Interviewer: The target is a DUF2147 domain-containing protein from Sphingomonadaceae: MNGAPMKTLESVLRAALLPLLVGTLTAAAPAMTSRTATPFGHWLNPHGDVEVAVTPCGAMLCGTVVRVGGKALADAAEAGAGQLLGTQLLRDYRRQNDGGWQGEVFVPDMGESFFSRIHQLDPGHLKISGCVLHGLICKSQTWTRQP

The starting minibinder is: MSRYERNLRRFREFLKKHQGDVSEERAREIYNIFLALHGPPDEDGEGGPGHYLFFFSNDPDDEPEFLFQDEEARREIEELYRDIMEDYRRYLRQ

This is the structural model for those sequences.
């Protein structure tokens, strides 16, 4: 994962435009409750219609839906999924030596769990991936921190 | 032969070549997940909406990751992905 940083390097290269926003990236005040980036807290999916509370579960990381609406709710209903609110989407992630997390993501509209990795990119961005074939075929999303 | 069965057969041949012998049922399970992960809504309503709550993305730059160590396998799955997705895009423009 970390050893093939082509997407990471391209994100870094695109993030080179972020130095133009350096004044907004010195988010010292909101992050004063944490000295290091922490995956715990509330996170919003890219579409903006699913919010997950990420909390410790023993020595692991878990995540539970605390808000859902819009297209996500409609899609889940169309797929015959059960209640989304309170569903544990992120399951039993263990910390890895590279600083990331590895566990399972539950996809309600499929009724299935998949191998998953989490990497925190910065205090406000969490990269979450789901994979098949033992981690060989993956897709990822970047979730944003909610206050 | 349906688009689904054609592409499933191609995907299954890839699995046989690079992952070892795989049953038709297991290949179908993996392919259904691959298609749900990366594909558009189903063509006949059988596989559901084709959206993942977790994997649904509004970012047009969001791309799959193929983490095969074998370079030939990586090239082949990337090509297969592009062909399958282009096939579905043509179908959905109708």
């Amino acid at each position: 994962m970390n050893g093939a940083p082509m997407k990471t390097l391209e994100s870094v290269l695109r993030a080179a435009l972020l130095p133009l926003l350096v004044g907004t990236l010195t988010a010292a005040a909101p992050a004063m409750t944490s000295r290091t980036a922490t995956p715990f807290g509330h996170w919003l999916n890219p579409h903006g219609d699913v919010e997950v509370a990420v909390t410790p579960c023993g020595a692991m990381l878990c995540g539970t839906v605390v808000r859902v609406g819009g297209k996500a709710l409609a899609d889940a209903a169309e797929a015959g999924a059960g209640q989304l609110l309170g569903t544990q989407l992120l399951r039993d992630y263990r910390r890895q030596n590279d600083g990331g997390w590895q566990g399972e993501v539950f996809v309600p509209d499929m009724g299935e769990s998949f191998f998953s990795r989490i990497h925190q990119l910065d205090p406000g961005h969490l990269k979450i991936s789901g994979c098949v074939l033992h981690g060989l075929i993956c897709k990822s999303q970047t979730w944003t921190r909610q206050p | 032969m349906s688009r689904y069965e054609r592409n499933l057969r191609r995907f299954r041949e890839f699995l046989k070549k690079h992952q070892g012998d795989v049953s038709e049922e297991r290949a179908r399970e993996i392919y259904n997940i691959f298609l749900a992960l990366h594909g558009p809504p189903d063509e006949d309503g059988e596989g559901g909406p084709g959206h993942y709550l977790f994997f649904f993305s509004n970012d047009p730059d969001d791309e799959p990751e193929f983490l095969f160590q074998d370079e030939e396998a990586r090239r082949e799955i990337e090509e297969l992905y592009r062909d399958i997705m282009e096939d579905y895009r043509r179908y959905l423009r109708q």

Designer: All structures and outcomes here come from a predictive model, with no binding measured.

Interviewer: What comes of giving the binder arginine in place of His51 and tyrosine in place of Glu65?

Designer: The pair ranks lower than the start. His51 originally rests against target Asp75, while Glu65 forms a salt bridge with target Lys127 and a backbone hydrogen bond with target Cys138. The variant cannot be placed reliably, so its contacts are unknown.

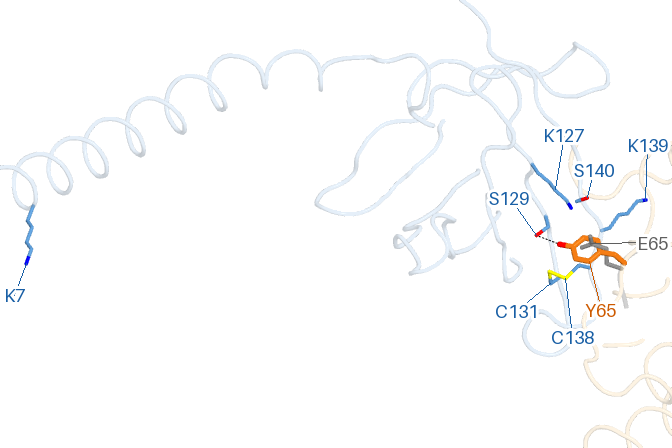
Tyrosine (orange) in place of Glu65 (gray), with target residues including Lys127 and Cys138 (blue). Each close-up shows one of several predicted models, with close polar atoms joined by dashes; only those that persist from model to model count as bonds in the text.

Interviewer: And tryptophan in place of Phe55, with leucine in place of Glu63?

Designer: That underperforms badly in silico. Phe55 lies against target Val105, Ser129 and Gly130, whereas Glu63 has no stable partner. No dependable pose emerges to explain the loss.

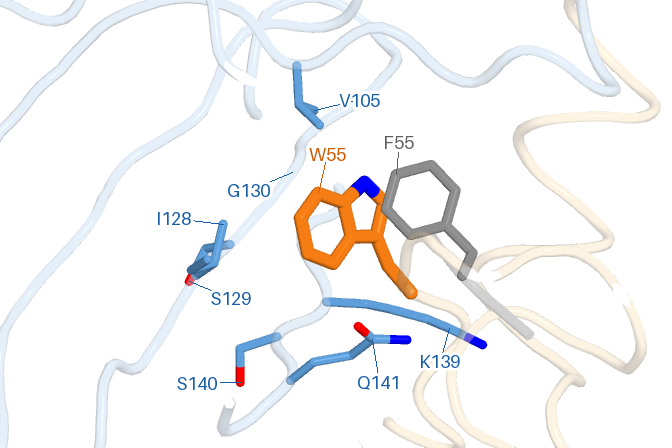
Tryptophan in place of Phe55, with target Val105, Ser129 and Gly130.

Interviewer: What about glutamine in place of Phe54 and histidine in place of Phe68?

Designer: The calculation strongly disfavors them. Phe54 meets target Val105, Ile128 and Trp143, and Phe68 meets target Leu133, Leu136 and Ile137. Polar replacements plausibly suit these greasy patches poorly, though the new pose is uncertain.

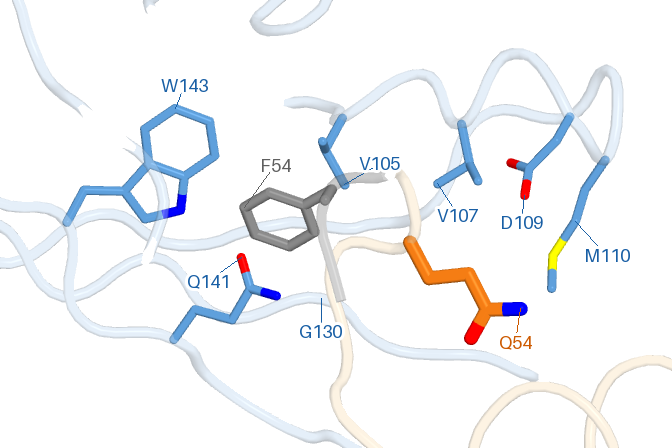
Glutamine in place of Phe54, with target Val105, Gln141 and Trp143.

Interviewer: How does glutamine in place of Ile33 fare?

Designer: It outperforms the start in silico, becoming the best design so far. Either side chain reaches from the second helix to target Phe114 and Val132. Binder Leu37 now also touches Phe114, so the benefit may be indirect.

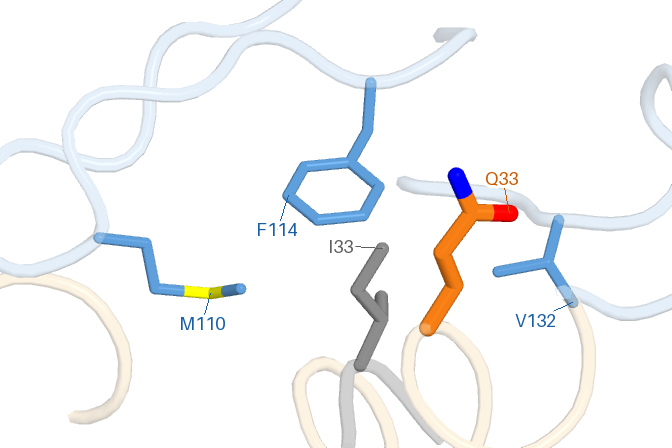
Glutamine in place of Ile33, with target Phe114 and Val132.

Interviewer: From there, tyrosine in place of His38 and proline in place of Glu65?

Designer: That is a much poorer predicted binder. Tyr38 adds hydrogen bonds to the target backbone, but position 65 loses its salt bridge and its backbone bond to target Cys138. The bond between binder Leu67 and target Leu136 goes too. Proline lacks an amide hydrogen and may disrupt this backbone pairing.

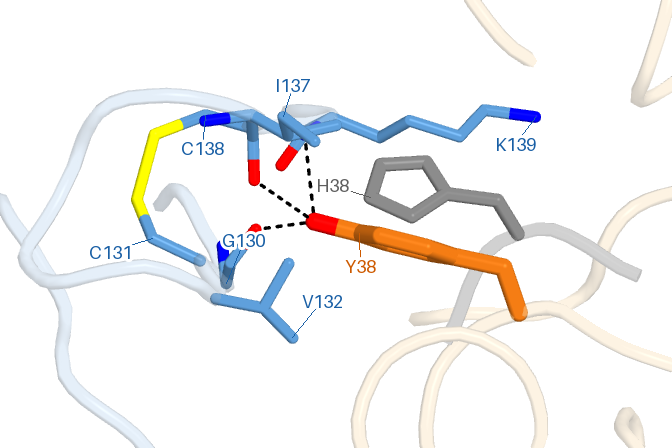
Tyrosine in place of His38, with target Gly130, Ile137 and Lys139.

Interviewer: Proline in place of Phe54, with alanine in place of Phe68?

Designer: They rank far lower. Position 54 lets go of target Leu89, position 68 gives up its hydrophobic patch to merely graze target Leu136, and the binder shifts. Removing both rings probably costs it anchorage.

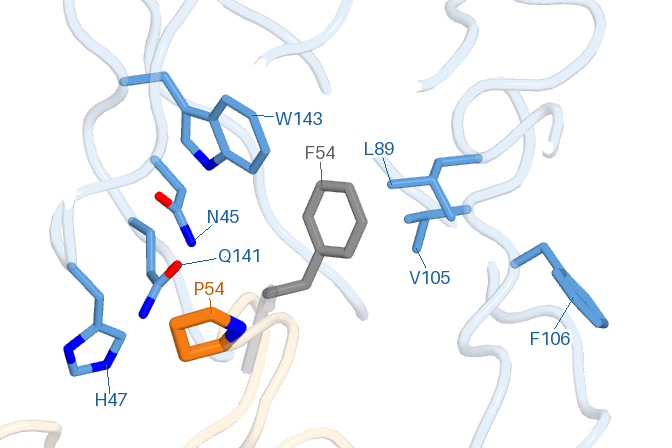
Proline in place of Phe54, with target Leu89 and Gln141.

Interviewer: And tyrosine in place of Gln19, with valine in place of Phe68?

Designer: This step is computed to be very unfavorable. Position 19, in the first helix, trades target Leu133 for Leu136. Val68 keeps target Leu136 but loses Leu133 and Ile137, suggesting that valine is too small to span the patch, although either substitution could contribute.

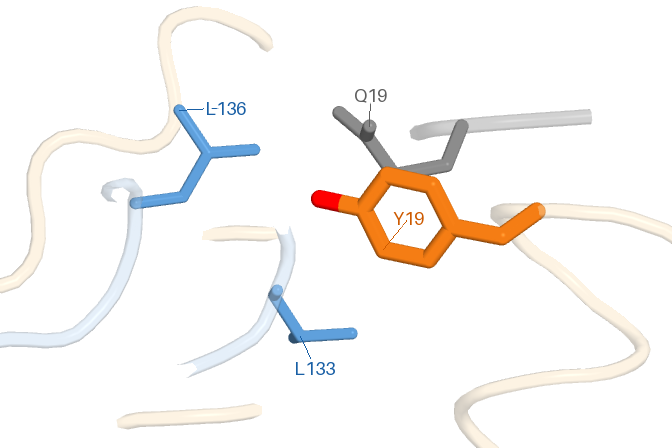
Tyrosine in place of Gln19, with target Leu133 and Leu136.

Interviewer: What does tryptophan in place of Phe55 do alone?

Designer: It ranks level with the best design so far, so phenylalanine stays. The larger ring keeps target Val105 and adds Leu90, Ile128, Gln141 and Trp143 without benefit. The earlier loss may therefore reflect Leu63 or the combination, though that design also lacks Gln33.

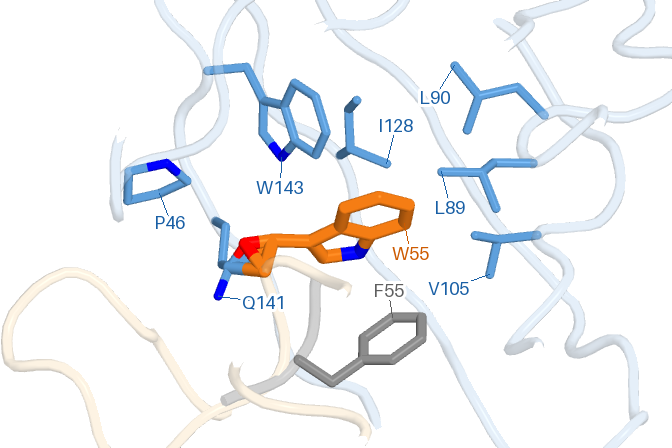
Tryptophan in place of Phe55, the old binder overlaid on the new pose, with target Leu90, Val105 and Trp143.

Interviewer: Glutamine in place of Phe56, with leucine in place of Glu65?

Designer: The calculation disfavors them. Gln56 touches target His47, where Phe56 only skims target Lys139 and Gln141. Leu65 preserves the backbone bond but cannot form the salt bridge to target Lys127, and binder Phe54 loses target Leu89. Either loss might matter.

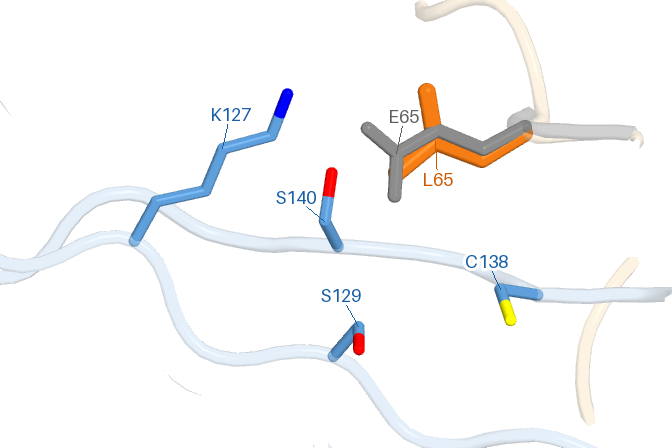
Leucine in place of Glu65, with target Lys127 and Cys138.

Interviewer: How about valine in place of Pro40 and serine in place of Phe56?

Designer: That gives a better predicted binder, and both carry forward. Neither loop position engages the target much, before or after. Binder Leu37 gains target Cys138 and Lys139, and binder His51 gains target Asp109, while binder Gln33 and His38 shed contacts. The loop may let its neighbors settle differently.

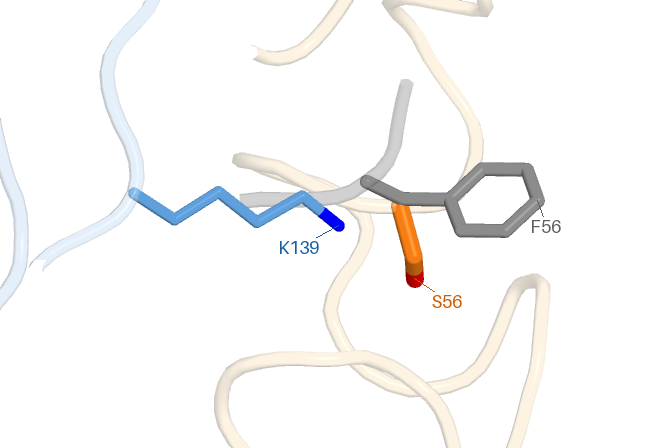
Serine in place of Phe56, with target Lys139.

Interviewer: Glycine in place of Tyr52, with glutamate in place of Ser57?

Designer: The ranking hardly moves, and neither is kept. Tyrosine's contacts with target Val107 and Met110 give way to a backbone hydrogen bond with target Asp109, perhaps an even trade. Position 57 has no lasting contact either way.

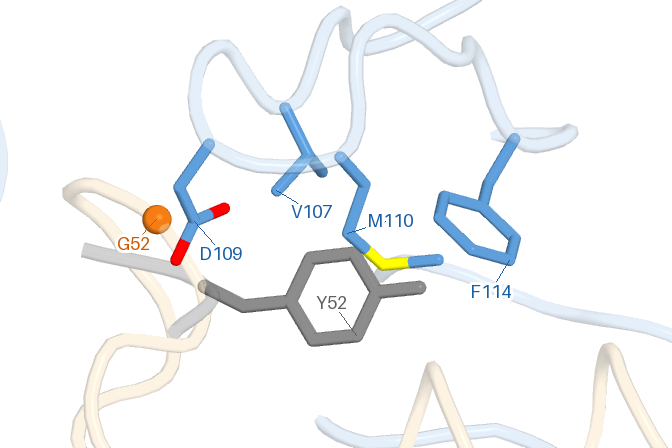
Glycine in place of Tyr52, with target Val107, Asp109 and Met110.

Interviewer: And isoleucine in place of His38, with proline in place of Glu63?

Designer: Together they rank higher and join the best design so far. Position 38 loses its faint contacts, and position 63 its backbone bond to target Ser140. However, binder Ser57 and Asp62 gain backbone hydrogen bonds to target Lys139, and binder Leu37 reaches target Ile137. Proline may stiffen the loop usefully, but its effect is not isolated.

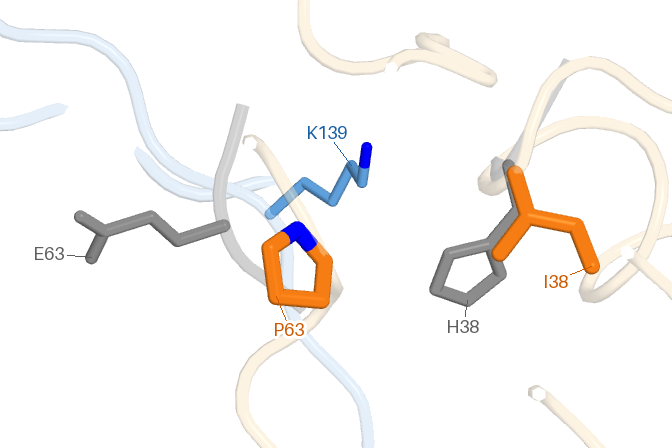
Proline in place of Glu63 and isoleucine in place of His38, the old binder overlaid on the new pose, with target Lys139.

Interviewer: Methionine in place of Leu37, with aspartate in place of Glu65?

Designer: The step is computed to be neutral and is not adopted. Met37 exchanges target Phe114 for Cys131 and Val132 while holding Ile137 through Lys139. Asp65 retains the backbone bond, so both seem to fill the existing roles.

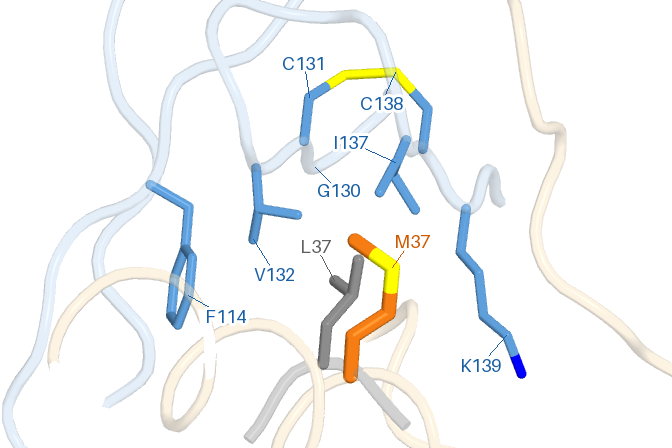
Methionine in place of Leu37, with target Phe114, Cys131 and Val132.

Interviewer: What of histidine in place of Leu53?

Designer: It performs comparably in silico, and leucine remains. Contact with target Ala72 and Pro108 is replaced by a backbone hydrogen bond to target Gln141, which may compensate.

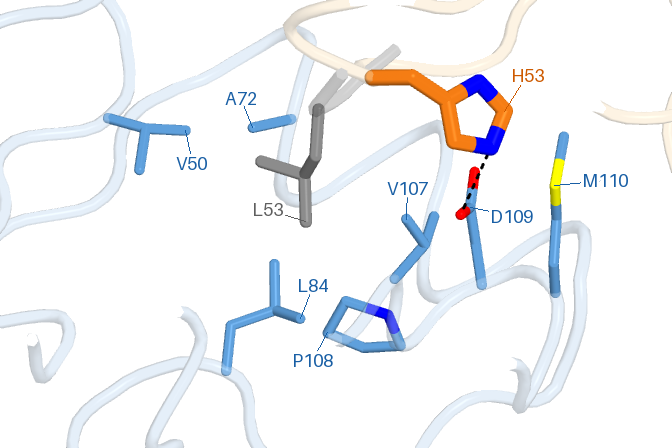
Histidine in place of Leu53, with target Ala72 and Pro108.

Interviewer: Tryptophan in place of Phe54?

Designer: The calculation has no clear preference, so Phe54 stays. Tryptophan keeps target Leu89, swaps Val105, Val107 and Trp143 for Val50 and Pro108, and adds a backbone bond to target Gln141. The site apparently accepts either aromatic ring.

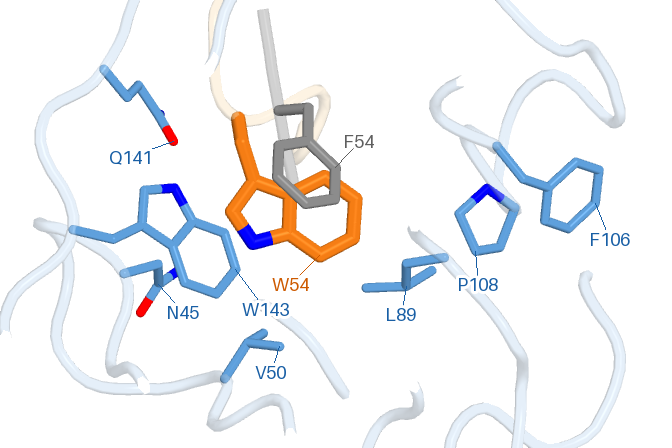
Tryptophan in place of Phe54, with target Val50, Leu89 and Pro108.

Interviewer: How does leucine in place of Tyr52 compare?

Designer: It ranks about the same and is set aside. Tyr52 now leans on target His47 and Lys71, whereas leucine just brushes target Val107 and Asp109. The ring's contacts seem dispensable.

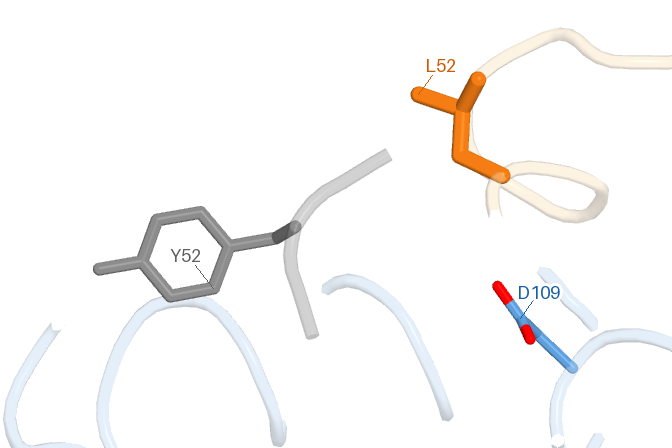
Leucine in place of Tyr52, the old binder overlaid on the new pose, with target Asp109.

Interviewer: And phenylalanine in place of Tyr52?

Designer: Predicted binding is essentially unchanged, so tyrosine stays. Without its hydroxyl, the ring leaves target His47 and Lys71 for the nonpolar Val107, Met110 and Phe114, apparently an equally acceptable home.

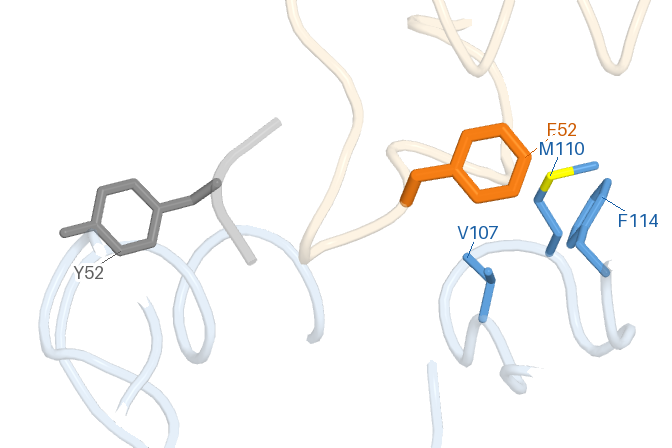
Phenylalanine in place of Tyr52, with target Val107, Met110 and Phe114.

Interviewer: Which design is best overall?

Designer: The one carrying Gln33, Ile38, Val40, Ser56 and Pro63, which ranks far higher than the start and has a confidently predicted interface: MSRYERNLRRFREFLKKHQGDVSEERAREIYNQFLALIGVPDEDGEGGPGHYLFFSSNDPDDPPEFLFQDEEARREIEELYRDIMEDYRRYLRQ

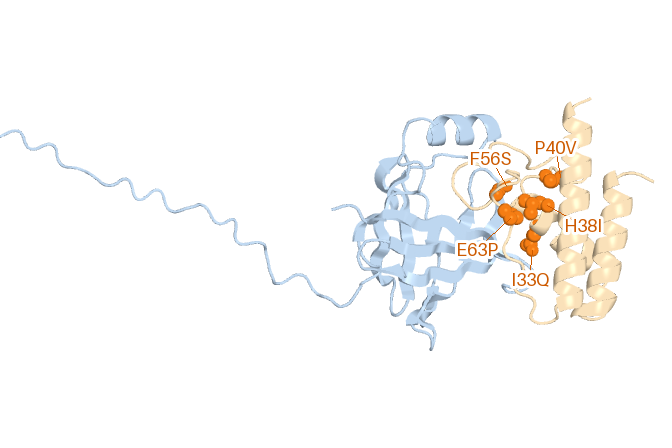
The final complex, with the target pale blue, the binder pale orange and the substituted side chains as orange spheres.

Interviewer: What does this target want from a binder?

Designer: The predictions favor aromatic rings at binder positions 54 and 55, against the hydrophobic strand surface around target Val105, with no advantage for tryptophan over phenylalanine. They also favor bulky nonpolar residues around target Leu136 and Ile137, including binder Phe68 and leucine or methionine at 37.

Polar links complete the modelled interface: binder residues 65 and 67 pair backbones with target Cys138 and Leu136, while binder Ser57 and Asp62 hold target Lys139. Position 65 fares best in designs that keep it acidic. Glutamine is preferred to isoleucine at 33, and position 52 is tolerant. Val40 with Ser56, and Ile38 with Pro63, are favored as pairs despite little direct contact.

The predictions argue against proline at 54 or 65, glutamine at 54, and small or polar residues at 68, though each warning rests on paired substitutions.